# Designing a nanobody against ArsD

The target is ArsD, a protein of the bacterial arsenical resistance operon.

Target sequence: MTKLEVYDPAMCCSTGVCGPEVDPALVAFAADLKWVAEQGIAVQRYNLGTEPQAFAANPLVLKEMEAGMDRLPIIAVDGHIIATGIYLTREQLAAKLGLTPSKPRITVKADGSSCCSPKTGCC

Starting nanobody: QWQLVESGGGLVQAGGSLRLSCTASGFTFDILFMGWYRQTAGNEREWVAFINRVGITDYADSVKGRFTISRDNAKNTVYLQMNSLKPEDTAVYYCAAFAPGETGLSWGQGTPVTVSS

The two are predicted to dock like this:
């Protein structure tokens, strides 16, 4: 089974969206990971602040972080790093995973807002 | 085998300051970055700060502007300067070192910090 791993910086919640300000790109990325999981891809997401063991267990991730904390996030497919320092768009994720990126994008409902508001207790 | 040796914890009044130190000792080790975590009774460890090999830092929102992490690579030592301390900062503070190797992550034994009101 193809596996997608995301290594988030410590400043983000486990969904990759943190703080009082909503970043639409980060909200879209969380929804895009849900879409990727719906395609049968195993999706794992780690936060450096809460799950440091996952970072320490991956020598390639540790090596990238030598250059600085701005190398996060790190996105990997089957153990191969495909992006550093940026969150990929749905189209870029689909291309890297061999998926069809043109599915209609339904307006994200509760999923897109559940972790991006301090009023709801960002996860 | 190397060890993390922490010091500088103790009792301080609210508004006061403490400086924690953490030294990696025992042999040469390629430490990629170091950090501080803290733990209150009955809770999971909470991240506080990181610093990488070249001195780039990051902090939890709860301590930004009050805590400063710094590093002396010649001494394999990281420091946490804690200013404007609050009772909420009361915890056992743990040093962590991230390095290549079988475990990749090592912890100190912890140094207790108590901030009295």
């Amino acid at each position: 089974m193809t596996k997608l791993e995301v290594y988030d910086p410590a400043m983000c919640c486990s969904t990759g969206v943190c703080g009082p300000e909503v970043d639409p790109a980060l909200v879209a990325f969380a929804a895009d990971l849900k879409w990727v999981a719906e395609q049968g891809i195993a999706v794992q997401r780690y936060n450096l602040g809460t799950e440091p063991q996952a970072f320490a267990a991956n020598p390639l991730v540790l090596k990238e972080m030598e250059a600085g904390m701005d190398r996060l996030p790190i996105i990997a497919v089957d153990g191969h790093i495909i992006a550093t320092g940026i969150y990929l768009t749905r189209e870029q994720l689909a291309a890297k995973l061999g998926l069809t990126p043109s599915k209609p994008r339904i307006t994200v409902k509760a999923d897109g807002s559940s972790c991006c508001s301090p009023k709801t207790g960002c996860c | 085998q190397w060890q993390l040796v922490e010091s500088g914890g103790g009792l301080v009044q609210a508004g006061g300051s403490l400086r924690l130190s953490c030294t990696a000792s025992g042999f040469t080790f390629d430490i990629l970055f170091m950090g501080w975590y803290r733990q209150t009774a009955g809770n999971e460890r909470e991240w506080v700060a990181f610093i990488n090999r070249v001195g780039i830092t990051d902090y939890a929102d709860s301590v930004k502007g009050r805590f400063t992490i710094s590093r002396d690579n010649a001494k394999n030592t990281v420091y946490l300067q804690m200013n404007s301390l609050k009772p909420e900062d009361t915890a056992v503070y743990y040093c962590a070192a991230f390095a290549p190797g079988e475990t990749g992550l090592s912890w100190g034994q912890g140094t207790p910090v108590t901030v009295s009101s």

The site combines helical target residues, including P52, A56, L62, E66 and M69, with loop residues A10, M11, L48 and G49. It is largely hydrophobic. The binder covers the loops with Y37, W47 and F50, rests F98 and L105 against target P52 and A56, and pairs R53 with target E66 in a salt bridge. Numbering is sequential along each chain, with no antibody scheme applied.

All structures and binding outcomes here are computer predictions, not measurements. Each trial alters the working design, the best so far, and its changes are kept only if they improve on it.

## Trial 1: G104E

Binder G104, in CDR3, grazes target A56. The predicted binding call for G104E is a loss. The variant has no reliable pose, so contacts cannot explain the result, though the loop may need glycine's small size or flexibility.

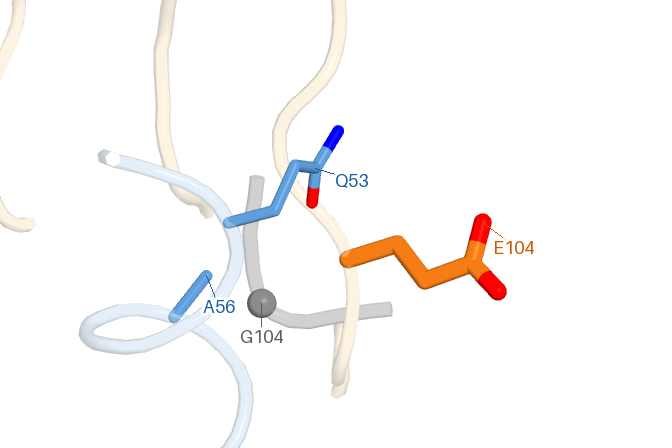
G104E near target Q53 and A56, with the old side chain in gray, the new one in orange and target residues in blue. Each close-up shows one of several predicted models, with close polar atoms joined by dashes; the discussion ignores those that don't recur across predictions.

## Trial 2: P100R

Binder P100, also in CDR3, has no lasting contact with the target. Bearing P100R, the binder is predicted to bind less strongly. Its placement becomes uncertain, leaving the cause open.

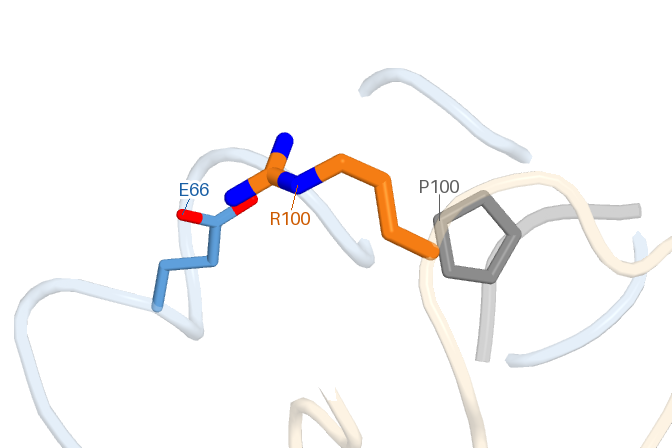
P100R laid onto the earlier design's pose, beside target E66.

## Trial 3: N52D

Binder N52, in CDR2, brushes target G68 and M69. If we introduce N52D, we can expect tighter binding, and the change joins the working design.

D52 now packs against target M69, while binder F98 loses contact with target L62. Aspartate is about the size of asparagine, so its charge or hydrogen-bonding preferences may help the loop settle closer.

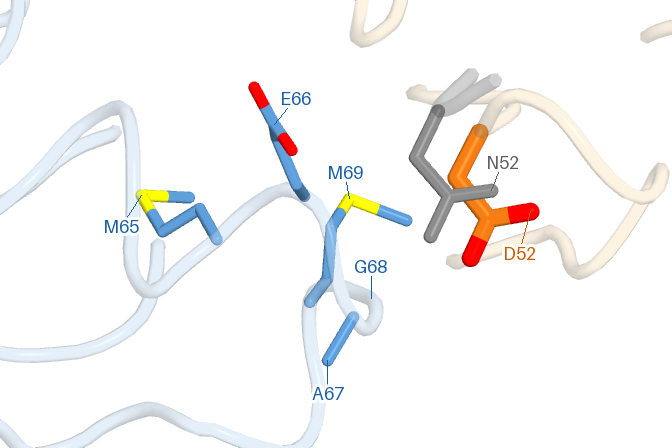
N52D beside the target stretch from M65 to M69.

## Trial 4: E102D

Binder E102, in CDR3, makes no consistent target contact. The computed call for E102D, which shortens the side chain but keeps its charge, is a loss of binding. No dependable pose emerges to explain why.

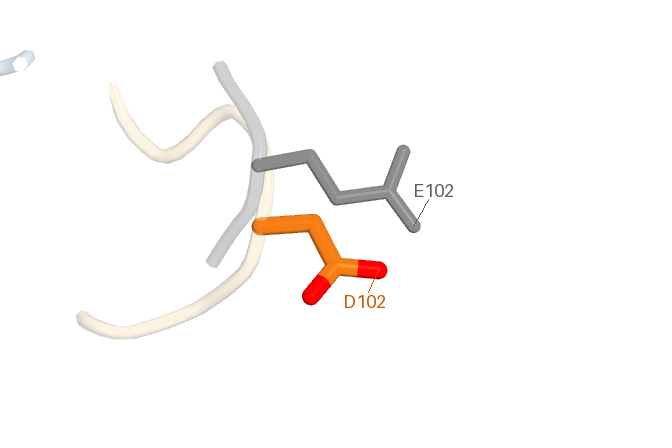
E102D laid onto the earlier design's pose, with no target residue close enough to draw.

## Trial 5: I56K

Binder I56, in CDR2, lightly touches target M69. With I56K, the binder is expected to hold the target less strongly. The complex is too uncertain to show what the lysine does.

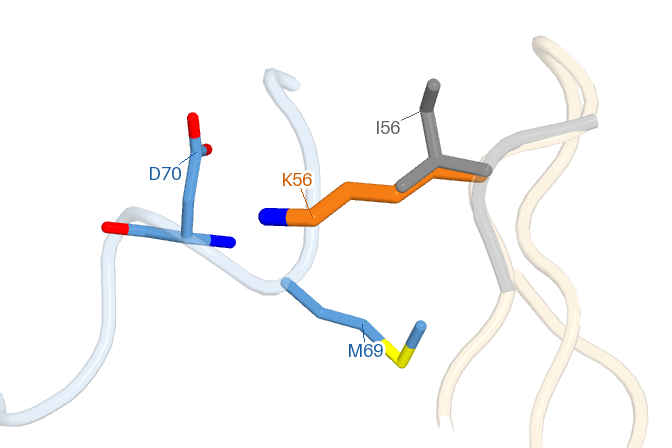
I56K overlaid on the earlier design's pose, near target M69 and D70.

## Trial 6: I56Y, D58Y and L105Q

Binder I56 and D58 both skim target M69, while L105 in CDR3 rests on target P52 and Q53. If we introduce I56Y, D58Y and L105Q, the prediction is much looser binding, with no clear pose. Losing leucine's hydrophobic contact or crowding CDR2 with rings could be responsible, but the effects cannot be separated.

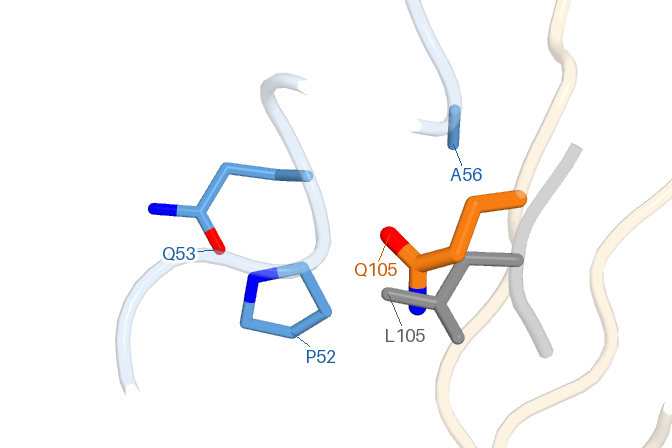
L105Q with target P52, Q53 and A56.

## Trial 7: D52R

Binder D52 lies against target M69. The modelled binding call for D52R is a loss.

R52 hydrogen-bonds to the backbone of target M65 and contacts E66 and G68. Binder F33 and E44 pick up target L62 and T50 respectively, but binder F98 loses target L48. The long, positive side chain may shift the interface into a poorer fit despite the new contacts.

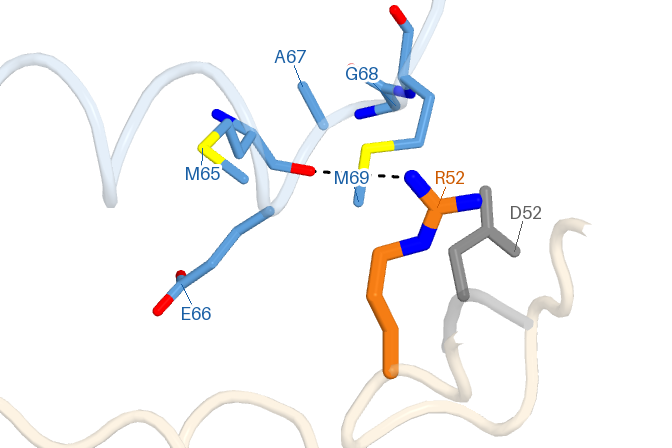
D52R alongside target residues M65 through M69.

## Trial 8: G104R

Binder G104 still just reaches target A56. Carrying G104R, the binder is predicted to bind less strongly, and it cannot be placed reliably. Since glutamate and arginine both fare worse here, size or backbone freedom probably matters more than the sign of the charge.

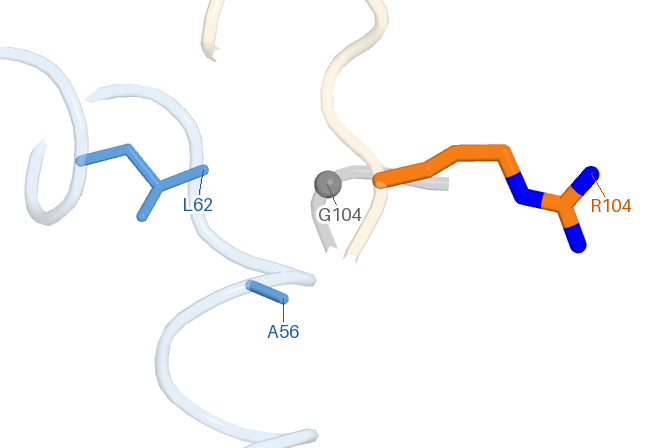
G104R laid onto the earlier design's pose, near target A56 and L62.

## Trial 9: L32H

Binder L32, in CDR1, sits against target L62 and E66. If we introduce L32H, we can expect roughly steady binding, so leucine stays.

H32 keeps the E66 contact but gives up L62, and binder R53 gains a hydrogen bond to the backbone of target E66. These differences may cancel out.

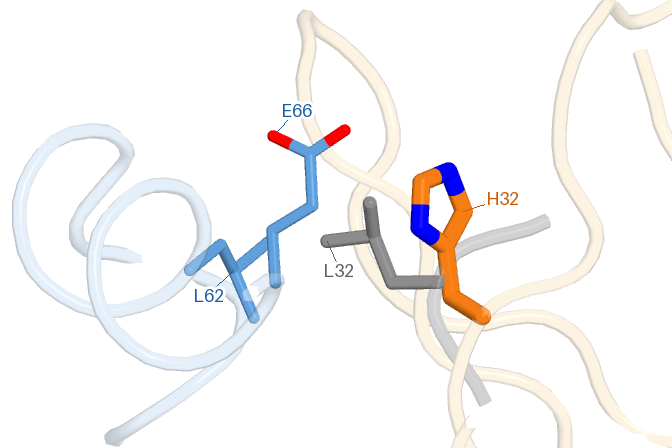
L32H with target L62 and E66.

## Trial 10: F50R

Binder F50, in CDR2, presses against target L48 and M69. The predicted call for F50R is a large loss of binding. No trustworthy pose remains. The likely problem is the cost of burying a charge where an aromatic ring meets hydrophobic side chains.

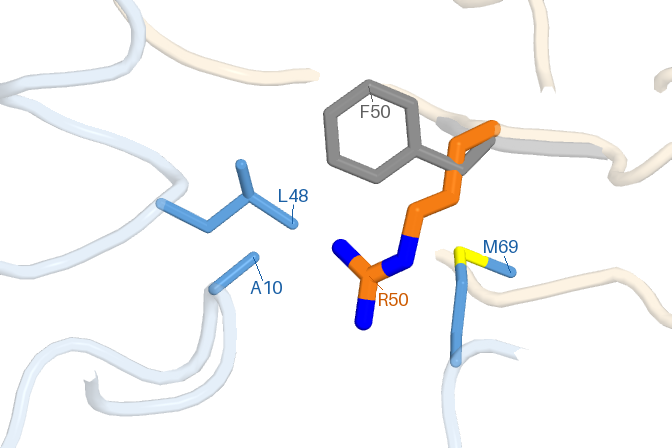
F50R overlaid on the earlier design's pose, among target A10, L48 and M69.

## Trial 11: D52N, R53I and F98Y

Binder D52 contacts target M69, and its neighbor R53 now only grazes target E66. In CDR3, F98 covers target L48, P52 and A56. Bearing D52N, R53I and F98Y, the binder is predicted to bind far less strongly, and its position is unresolved. Undoing N52D plausibly contributes, but removing a positive charge near E66 or adding a hydroxyl to a hydrophobic patch could too.

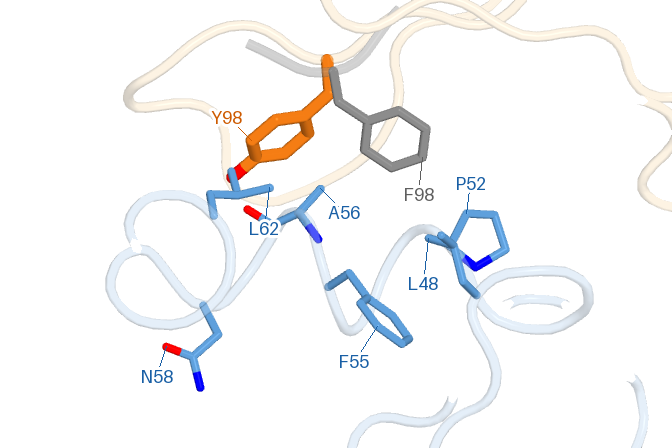
F98Y laid onto the earlier design's pose, with target residues including L48, P52, A56 and L62.

## Trial 12: D52L

This change swaps binder D52, against target M69, for a hydrophobic residue. If we introduce D52L, we can expect much looser binding. There is no reliable pose to inspect, but with arginine also worse, the position seems to prefer a short polar side chain, even beside a methionine.

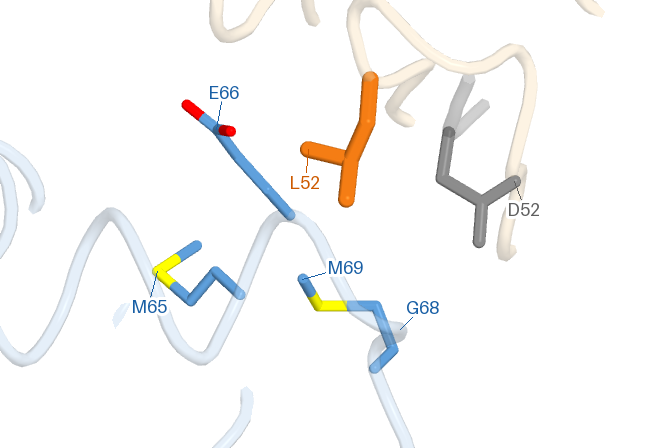
D52L near target M65, E66, G68 and M69.

## Trial 13: I56K, F98I and P100R

Binder I56 brushes target M69, F98 covers target L48, P52 and A56, and P100 has no stable partner. The predicted binding call for I56K, F98I and P100R together is a gain, and all three enter the working design.

K56 packs against target M69 and D70 and forms a salt bridge with D70. R100 lies against target E66 and forms a salt bridge there, while I98 retains only A56. Elsewhere, binder F33 gains target M69 as binder F50 loses it, binder D52 reaches target G68, and binder Y37 hydrogen-bonds to the backbone of target G49.

I56K and P100R each weaken predicted binding alone, so context matters. A smaller residue at 98 may let the binder settle where its new charges find partners, but F98I is not tested alone and cannot take the credit.

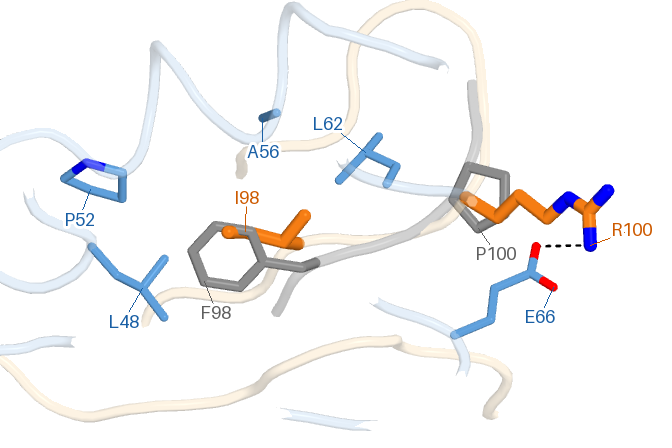
F98I and P100R with target L48, P52, A56, L62 and E66.

## Trial 14: F33L

Binder F33, in CDR1, now touches target L48, M65 and M69. Bearing F33L, the binder is predicted to bind far more strongly, and the change is kept.

L33 holds on to L48 and M69 but releases M65. Binder F50 regains target M69, and binder D58 contacts target M11. The smaller leucine probably preserves the hydrophobic contact while leaving its neighbors room to fit.

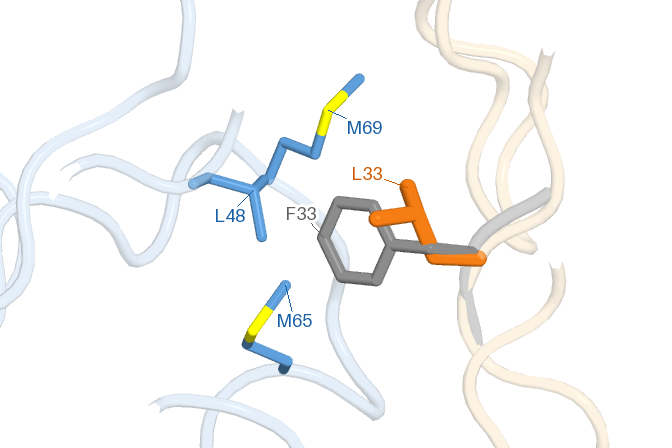
F33L with target L48, M65 and M69, the old binder laid onto the new pose.

## Trial 15: L32M, T57K and G104I

Binder L32 rests on target L62 and E66, T57 in CDR2 skims target M69, and G104 grazes target A56. If we introduce L32M, T57K and G104I, the prediction is much looser binding, without a dependable pose. The earlier results at 104 make G104I a suspect, though either other change could contribute.

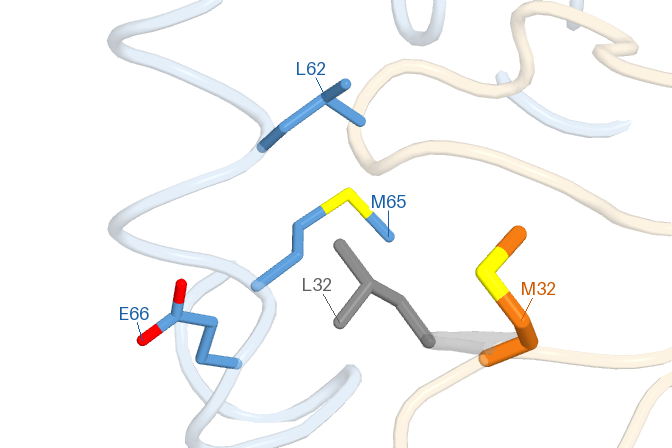
L32M laid onto the earlier design's pose, near target L62, M65 and E66.

## Trial 16: F50M

Binder F50 nestles against target A10, L48 and M69. The computed binding call for F50M is a loss. M50 touches the same residues, so the contacts alone do not explain it. A flat, rigid ring may fill this space better than a flexible chain.

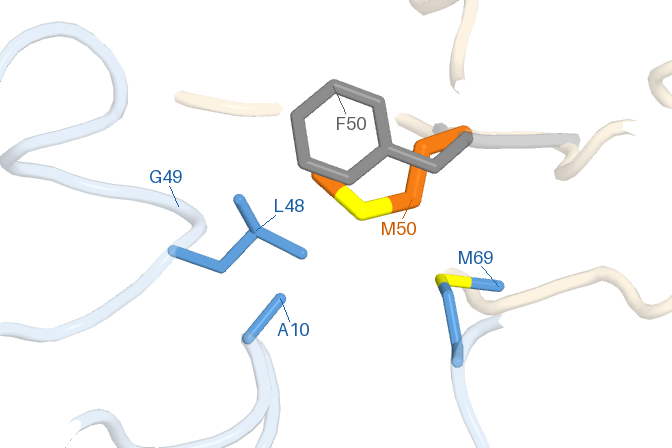
F50M among target A10, L48, G49 and M69.

## The resulting design

The best design comes from trial 14 and carries F33L, N52D, I56K, F98I and P100R. Its predicted binding is far better than that of the start, and its interface is modelled with confidence.

Final sequence: QWQLVESGGGLVQAGGSLRLSCTASGFTFDILLMGWYRQTAGNEREWVAFIDRVGKTDYADSVKGRFTISRDNAKNTVYLQMNSLKPEDTAVYYCAAIARGETGLSWGQGTPVTVSS

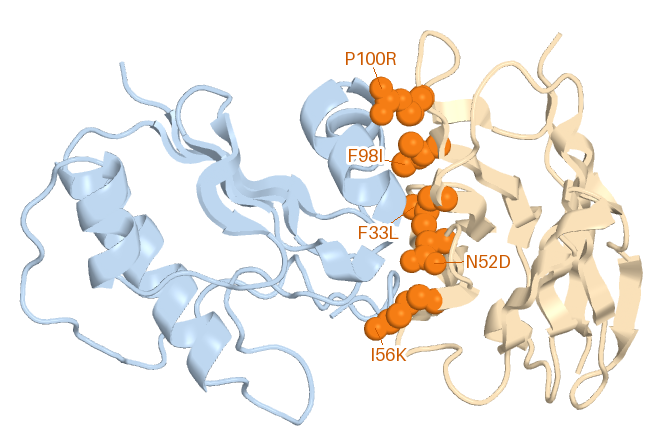
The whole final complex, with the target in pale blue, the binder in pale orange and the changed side chains as orange spheres.

## What ArsD wants from a binder

The predictions favor a well-fitted hydrophobic center over target L48 and M69, with leucine at binder position 33 and phenylalanine at 50. Beside it, binder W47 covers target A10, M11 and G49, and binder Y37 hydrogen-bonds to the backbone of target L48 and G49, although neither is varied here. Binder L32, I98 and L105 extend the packing onto the helices.

Around that center, the predictions favor aspartate at binder 52, which in the final model hydrogen-bonds to the backbone of target M69. They also favor positive K56 and R100 facing target D70 and E66, when introduced together with I98.

They argue against arginine or methionine at binder 50, arginine or leucine at 52, shortening E102, replacing G104 with a larger residue, and adding either K56 or R100 on its own.